Target: the SRPBCC domain-containing protein of Didymodactylos carnosus, possibly just one domain of it.

Target sequence: MSSVIAETRITIGASIEKVWEIILDTANYHKWNPFVIRVETEDDVTQEGAKMKLYVKWANGKEDSSDEIVTDTKPPHVDSAGYKRAHWSYRFDGYLHYFGLVRATRYQWLEQQSDGTTNYHTRE

Starting nanobody (VHH), numbered sequentially along the chain: EVQLVESGGGLVQPGGSLRLSCAASGVDFSDFRVGWFRQAPGKGREFVATHATINGRGRTNYADSVKGRFTISRDNAGNSVYLQMNSLRAEDTAVYYCLFNRVFGDGGYSGKEYWGQGTQVTVSS

Folding the sequences together gives this model.
């Protein structure tokens, strides 16, 4: 049974459009992302259903890969309450998920702040 | 790299028994969730059994169709996984695949699924 939730909230000194561009630029993750050190894909990752292979490095140095599928995506937009938001999520794409034995989805939410910064929230 | 080889399949009459083995190489297998899936002709691959140790606690799951008849076990020292299959039925006929999937930390990560090439089990009178 997998029930662990890893969650991070940070404020980034850039517009939501810029943060969105960086998050979706999976080809350059190796330059800055300490956990997802490489992404391989032949799909447009802005589209639900896009398939990716993520290579990850945990804090203890162990590495693995996983096959993932984009589950939800919405680029920067103004919602019904007037907030400027975006989100991008993906999940483990495997038989263990399909049979309910493992649930592993990473959610990423963005919200533009009035001072021009972006709140970034990720949960797994 | 992880390499998995299944063995122990064969032809058996209904009510009989077989023991499948999965030999694994290339990694420290104490880090892995292990399991068995099967695929019958014309059907998708389906879950049979899994076992993992998460935070020092063993967790074993079986498909309802095999509970009480099949037992998964593992030998971490020998990097092997077993499936004891008793009271076999015609509907158990399938290619059986072993599965390894890394368990990291408290089990919240799910990495690549590693599969063997399969071993055929045929239950027929």
């Amino acid at each position: 049974m997998s029930s662990v939730i890893a969650e991070t909230r940070i404020t980034i000194g850039a517009s939501i459009e810029k943060v969105w561009e960086i998050i979706l630029d999976t080809a350059n993750y190796h330059k800055w992302n300490p956990f997802v050190i490489r992404v391989e894909t032949e799909d447009d990752v802005t589209q639900e259903g896009a398939k990716m292979k993520l290579y990850v490095k945990w804090a203890n140095g162990k590495e693995d890969s996983s096959d993932e599928i984009v589950t939800d995506t919405k680029p920067p937009h103004v919602d019904s309450a007037g907030y400027k938001r975006a989100h991008w999520s993906y999940r483990f794409d495997g038989y263990l998920h399909y049979f309910g034995l493992v649930r592993a989805t990473r959610y990423q939410w963005l919200e533009q702040q009035s001072d021009g910064t972006t709140n970034y929230h990720t949960r797994e | 790299e992880v390499q998995l080889v299944e063995s122990g399949g064969g032809l058996v009459q209904p009510g009989g028994s077989l023991r499948l083995s999965c030999a694994a190489s290339g990694v420290d297998f104490s880090d892995f969730r292990v399991g068995w899936f099967r695929q019958a002709p014309g059907k998708g691959r389906e879950f049979v059994a899994t076992h993992a140790t998460i935070n020092g606690r063993g967790r074993t799951n079986y498909a309802d169709s095999v509970k009480g008849r099949f037992t998964i076990s593992r030998d971490n020292a020998g990097n092997s996984v077993y499936l004891q299959m008793n009271s076999l039925r015609a509907e158990d006929t399938a290619v059986y695949y072993c599965l390894f999937n890394r368990v990291f930390g408290d089990g919240g990560y799910s990495g690549k699924e590693y599969w063997g090439q399969g071993t055929q089990v045929t239950v027929s009178s």

All structures and binding changes here are computational predictions, not experimental observations.

## Mutant 1

Arg33→His + Tyr109→Pro replaces a CDR1 residue resting on target Leu96 and a CDR3 ring lying against target Val56 and Trp58. Versus the parent (the best design so far, here the starting nanobody), this mutant is predicted to bind far worse. No reliable pose emerges. Proline may distort CDR3, but the two effects cannot be separated.

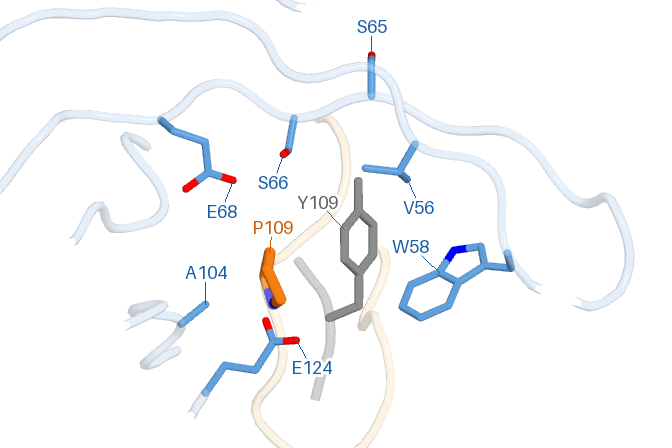
Tyr109→Pro near target Val56 and Trp58, with the old side chain gray, the new one orange and target residues blue. Throughout, dashed lines are the polar contacts of just the one model drawn; a bond that most other predictions lack is treated as absent in the text.

## Mutant 2

Gly107→Asp + Tyr114→Leu alters two CDR3 residues: the glycine has no stable contact, and the tyrosine only grazes target Asp64. Swapped into the parent, the pair leaves predicted binding about the same. Asp107 brushes target Glu124 and Leu114 holds no contact, suggesting that both are peripheral. The parent stays.

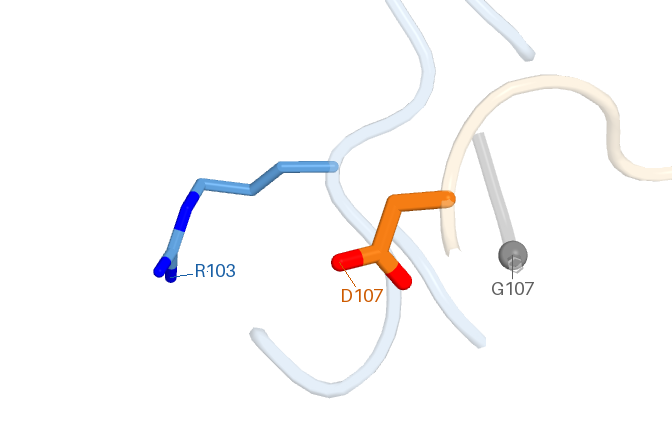
Gly107→Asp near target Arg103, with the parent overlaid on the mutant's pose.

## Mutant 3

Gly107→Thr + Ser110→Lys changes the same glycine and a serine that touches target Phe92. Binding is modelled for the pair, which hurts it badly. The complex has no dependable pose. A charged lysine may suit the hydrophobic surface around Phe92 poorly, though threonine could also contribute.

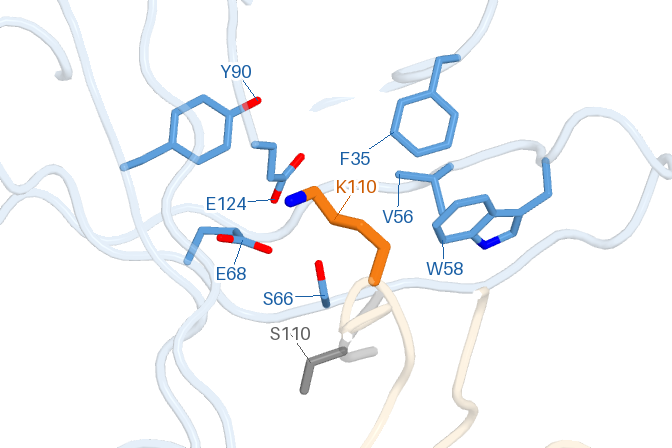
Ser110→Lys with target Phe35, Val56, Trp58, Ser66 and Glu68.

## Mutant 4

Asn55→Asp + Phe104→Pro replaces a CDR2 residue with no lasting contact and a CDR3 ring packed against target Trp58 and Lys62. Versus the parent, the mutant is expected to bind worse. Pro104 keeps only Trp58, Asp55 grazes target Val4, and framework Glu46 loses target Phe99. Losing the aromatic ring is a plausible, but not isolated, cause.

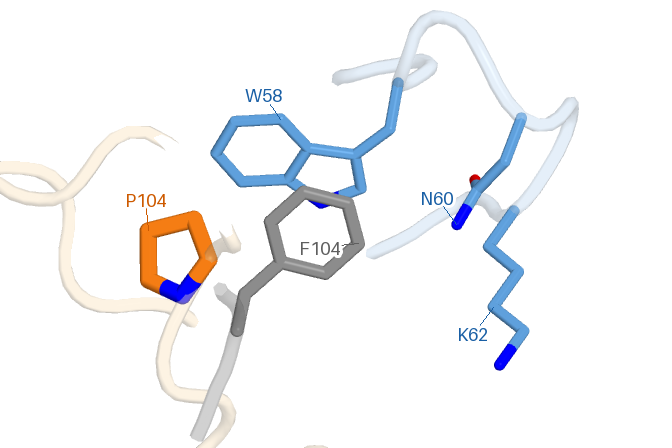
Phe104→Pro beside target Trp58, Asn60 and Lys62.

## Mutant 5

Gly107→Ala + Tyr109→His alters the non-contacting glycine and the ring on target Val56 and Trp58. Swapped into the parent, these replacements impair predicted binding. His109 leaves both residues to hydrogen-bond with target Glu124, while Ala107 just reaches target Val4. The polar contact probably fails to repay the lost hydrophobic packing.

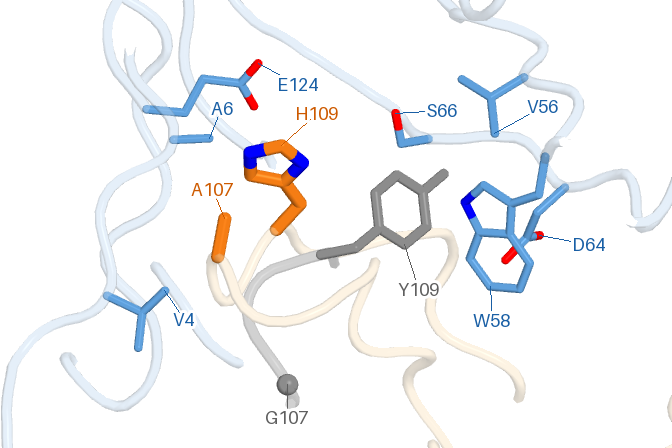
Gly107→Ala + Tyr109→His with target Val4, Val56, Trp58 and Glu124.

## Mutant 6

Leu99→Thr + Arg102→Asp changes two CDR3 residues. The leucine packs against target Leu96, and the arginine forms a salt bridge with target Asp64 while lying near target Lys62. In the modelled complex, the pair hurts binding severely. No convincing pose remains. Reduced hydrophobic contact, repulsion from Asp64, or both could be responsible.

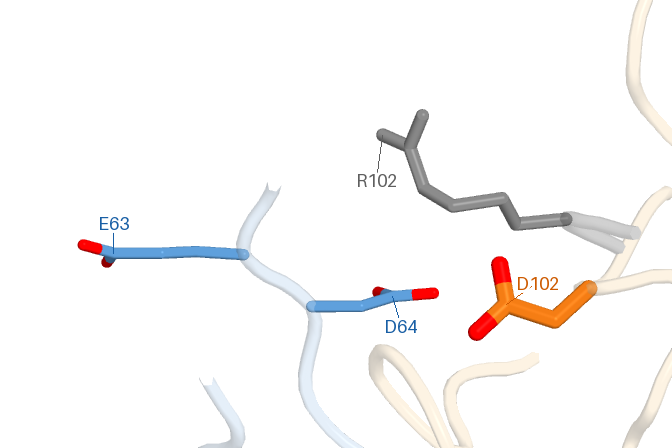
Arg102→Asp near target Glu63 and Asp64, with the mutant overlaid on the parent's pose.

## Mutant 7

Phe104→His + Tyr109→Phe replaces the ring on target Trp58 and Lys62 and the ring on target Val56 and Trp58. Versus the parent, the mutant is predicted to bind better, and it becomes the new parent.

His104 retains Trp58 and hydrogen-bonds to target Asp64. Phe109 keeps its packing and adds target Asp64 and Ser66. The backbone of binder Lys112 also bonds to Asp64, while binder Arg102 gives up its salt bridge. The two rings seem to fit these target strands more closely, though neither can be credited alone.

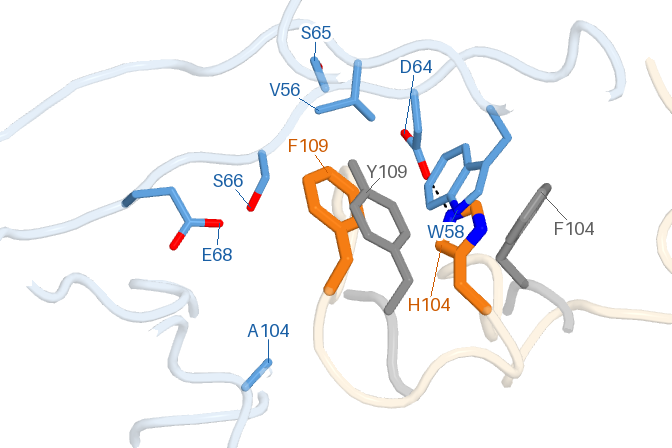
Phe104→His + Tyr109→Phe against target Val56, Trp58, Asp64 and Ser66.

## Mutant 8

Phe109→Leu removes the ring that spans target Val56, Trp58, Asp64 and Ser66. Swapped into the parent, it sharply impairs predicted binding. Leu109 touches only target Phe35 and Trp58, and binder His104 no longer packs on Asp64. Hydrophobicity alone seems insufficient here, as the site apparently needs a broad, flat ring.

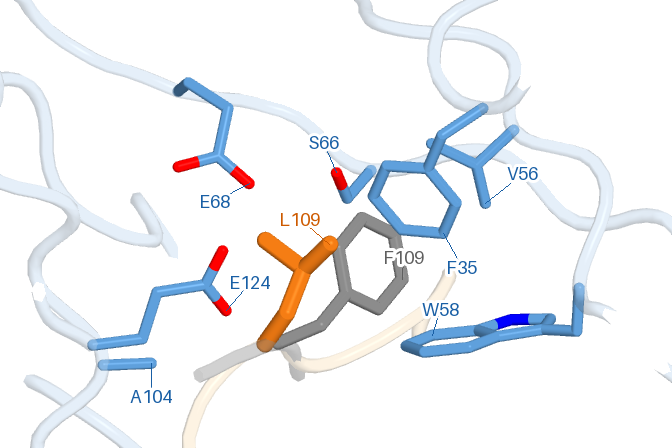
Phe109→Leu with target Phe35, Val56, Trp58 and Ser66.

## Mutant 9

Gly105→Phe adds bulk at a CDR3 position with no persistent contact. Binding is computed for this replacement, which neither helps nor hurts appreciably. The ring only skims target Val4, so it probably buries little surface, although binder Asp106 now touches target Trp58. The replacement is not kept.

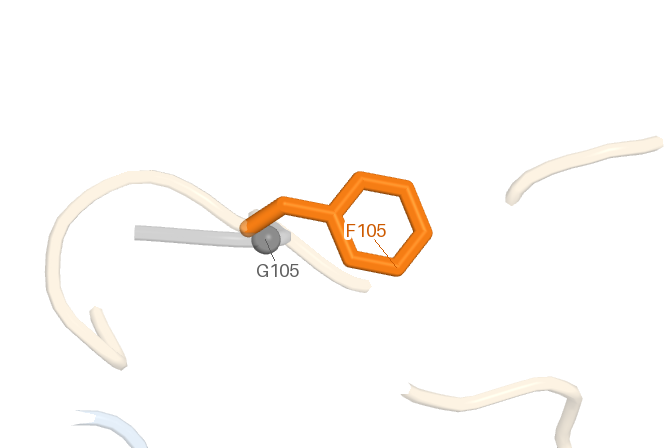
Gly105→Phe, with no target residue close enough to be drawn.

## Mutant 10

Ser110→Ile replaces a residue that touches target Phe92 and hydrogen-bonds through its backbone to target Ser66. Versus the parent, the mutant is expected to bind better, and it is carried forward.

Ile110 keeps both contacts and adds target Val102. Binder Arg33 shifts from target Leu96 to Val102, and binder Asp31 loses its salt bridge to target Lys62. The branched side chain likely fills a hydrophobic hollow that serine leaves partly empty.

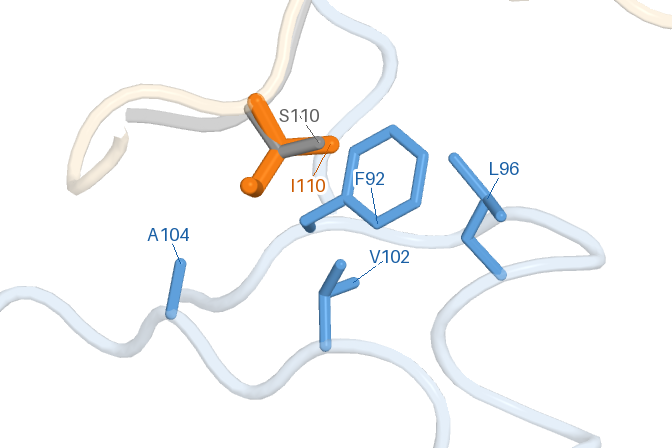
Ser110→Ile among target Phe92, Leu96, Val102 and Ala104.

## Mutant 11

Gly111→Leu enlarges a CDR3 residue in light contact with target Asp64, Ser65, Ser66 and Phe92. Swapped into the parent, it greatly impairs predicted binding. Leu111 packs on Asp64, but binder His104 loses its hold on that residue and Phe109 loses target Val56. The loop probably runs too close to the target strand to fit a large side chain.

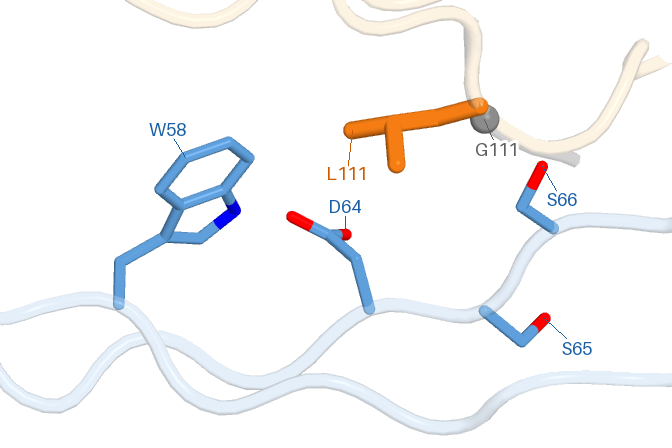
Gly111→Leu beside target Trp58, Asp64, Ser65 and Ser66.

## Mutant 12

Gly111→Lys + Glu113→Leu changes that glycine and a CDR3 glutamate that contacts target Phe92, Gly94, Tyr95 and Leu96, hydrogen-bonding to the backbone of the last two. Binding is modelled for the pair, which hurts it greatly. No trustworthy pose results. Crowding at position 111 could suffice, and leucine also cannot make the glutamate's hydrogen bonds.

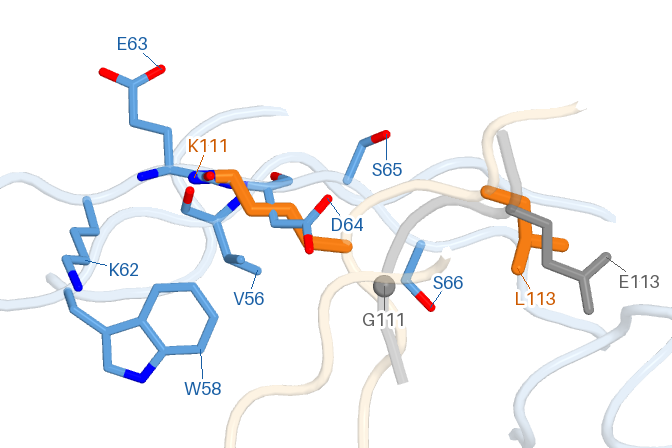
Gly111→Lys + Glu113→Leu near target Trp58 and Asp64 to Ser66, with the mutant overlaid on the parent's pose.

## Mutant 13

Lys112→Ser shortens a CDR3 residue whose backbone hydrogen-bonds to target Asp64 and Ser65. Versus the parent, the mutant is predicted to bind worse. Ser112 keeps those bonds and forms more with Ser65, so its contacts do not explain the decline. Lysine's charge may be useful near this acidic stretch of the target.

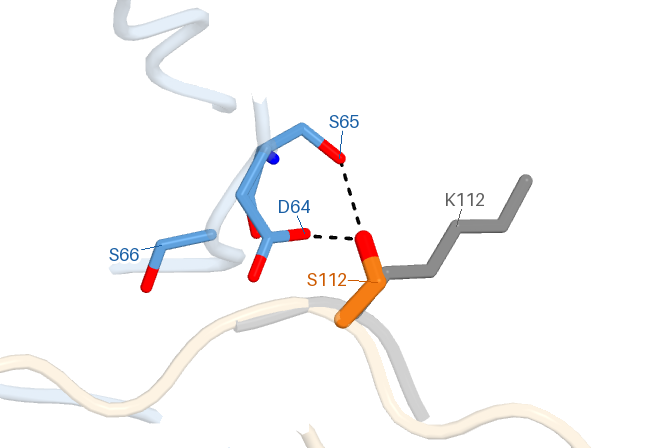
Lys112→Ser alongside target Asp64, Ser65 and Ser66.

## Mutant 14

His104→Tyr exchanges the ring that packs on target Trp58 and Asp64 and hydrogen-bonds to the latter. Swapped into the parent, it barely alters predicted binding. Tyr104 makes the same contacts, suggesting that either ring with a hydrogen-bond donor serves. His104 is retained.

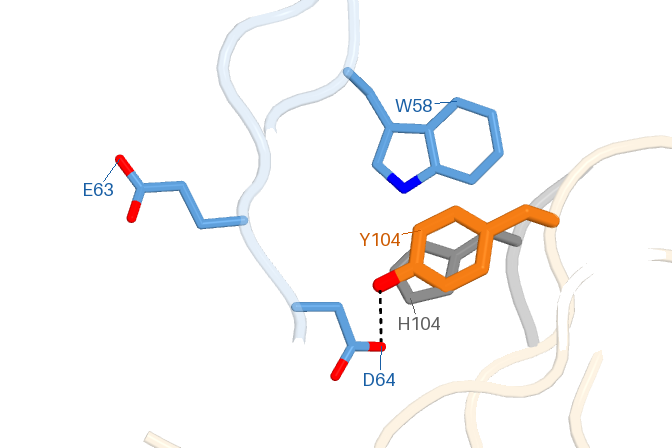
His104→Tyr with target Trp58, Glu63 and Asp64.

## Mutant 15

His104→Asn puts a small amide in place of the same ring on target Trp58 and Asp64. In the computed complex, the replacement hurts binding. Asn104 keeps Trp58 but loses Asp64, which pairs with binder Arg102 again. Polarity without a ring's size and reach appears inadequate.

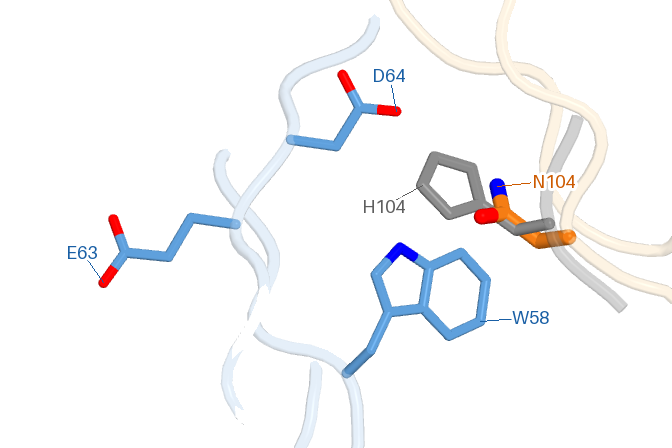
His104→Asn with target Trp58, Glu63 and Asp64.

## Mutant 16

Ile110→Met lengthens the side chain lodged against target Phe92 and Val102. Versus the parent, the mutant is expected to bind worse. Met110 keeps these contacts and the backbone bond to target Ser66, and also reaches target Ala104. The extra contact does not pay, perhaps because flexible methionine fits less snugly than compact isoleucine.

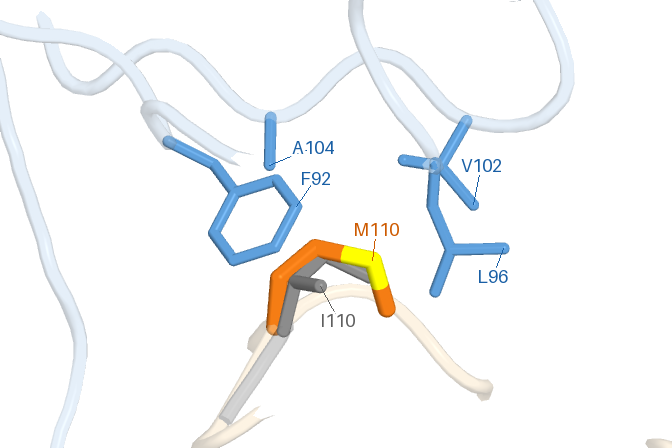
Ile110→Met among target Phe92, Leu96, Val102 and Ala104.

## Mutant 17

Arg33→Met + Glu113→Gln neutralizes the arginine on target Val102 and the glutamate bonded to the backbone of target Tyr95 and Leu96. Swapped into the parent, the pair strongly impairs predicted binding. Met33 packs on Leu96 and Val102, but Gln113 has no stable contact. A carboxylate probably caps the start of this target helix better than an amide, though Met33 may share the blame.

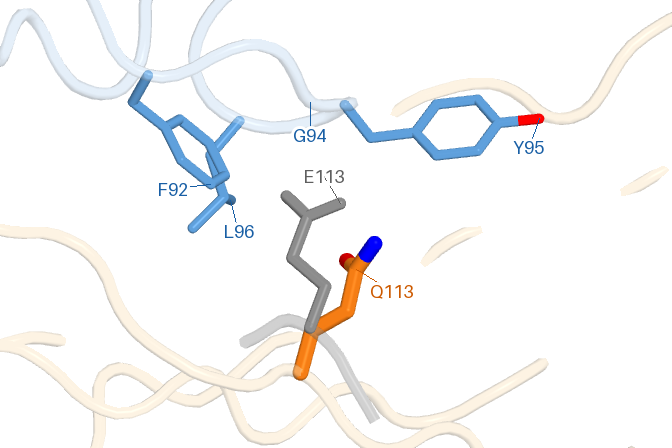
Glu113→Gln near target Phe92, Gly94, Tyr95 and Leu96.

## Mutant 18

Arg33→Tyr places a ring where arginine touches target Val102. Binding is modelled for this replacement, which hurts it. Tyr33 packs on target Leu96 and Val102 and hydrogen-bonds to the backbone of target Leu101. However, binder Glu113 loses target Phe92 and its bond to Leu96, and Phe109 loses target Asp64. The local gain seems to come at the cost of CDR3's fit.

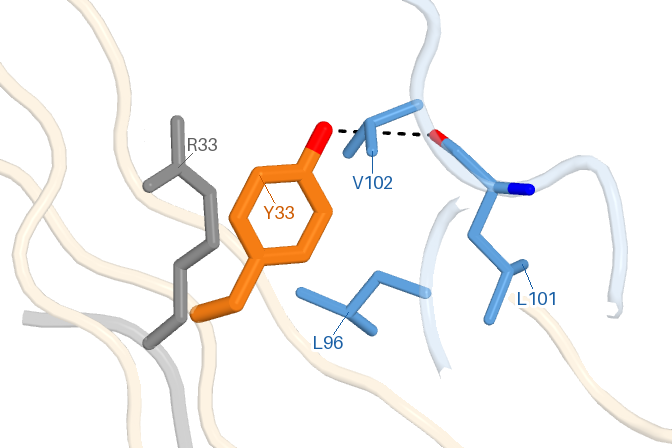
Arg33→Tyr beside target Leu96, Leu101 and Val102.

## The resulting design

The best design is mutant 10, carrying Phe104→His + Tyr109→Phe + Ser110→Ile. It is predicted, with a confidently modelled interface, to bind far better than the starting nanobody.

Final sequence: EVQLVESGGGLVQPGGSLRLSCAASGVDFSDFRVGWFRQAPGKGREFVATHATINGRGRTNYADSVKGRFTISRDNAGNSVYLQMNSLRAEDTAVYYCLFNRVHGDGGFIGKEYWGQGTQVTVSS

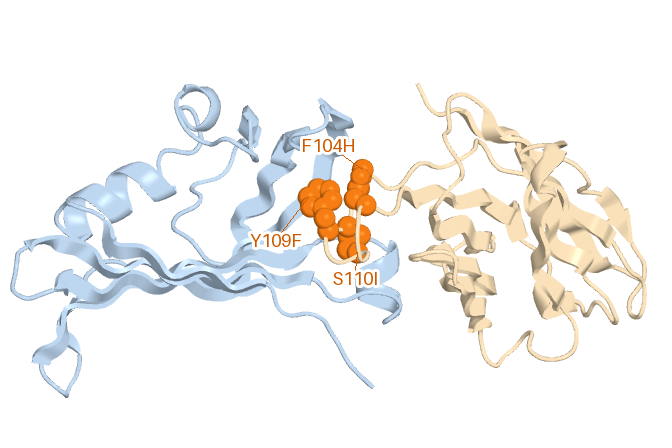
The whole final complex, with the target pale blue, the binder pale orange and the replaced side chains as orange spheres.

## What this target wants

The predictions favor a CDR3 lying closely along target Asp64 to Ser66. Binder position 104 does best with a hydrogen-bonding ring, histidine or tyrosine, between target Trp58 and Asp64. Position 109 favors phenylalanine against target Val56 and Trp58, and position 110 a compact, branched hydrophobe against target Phe92 and Val102. Gly111, Lys112 and Arg33 are best kept, as is Glu113, which appears to cap the target helix.

That helix and the following loop (target Tyr95, Leu96, Phe99 and Leu101) are covered by binder Leu99 and Asn101 and by framework Phe37, Arg45, Glu46, Phe47, Asn61 and Trp115. The framework positions are not varied here, so their preferences are unknown.

The predictions argue against non-aromatic residues at binder positions 104 and 109, long side chains at 110, bulk at 111 and, less certainly, losing the charge at 113. Replacements tried at the peripheral positions 105, 107 and 114 bring no predicted gain, and extra contacts are a poor trade when they disturb the CDR3 core.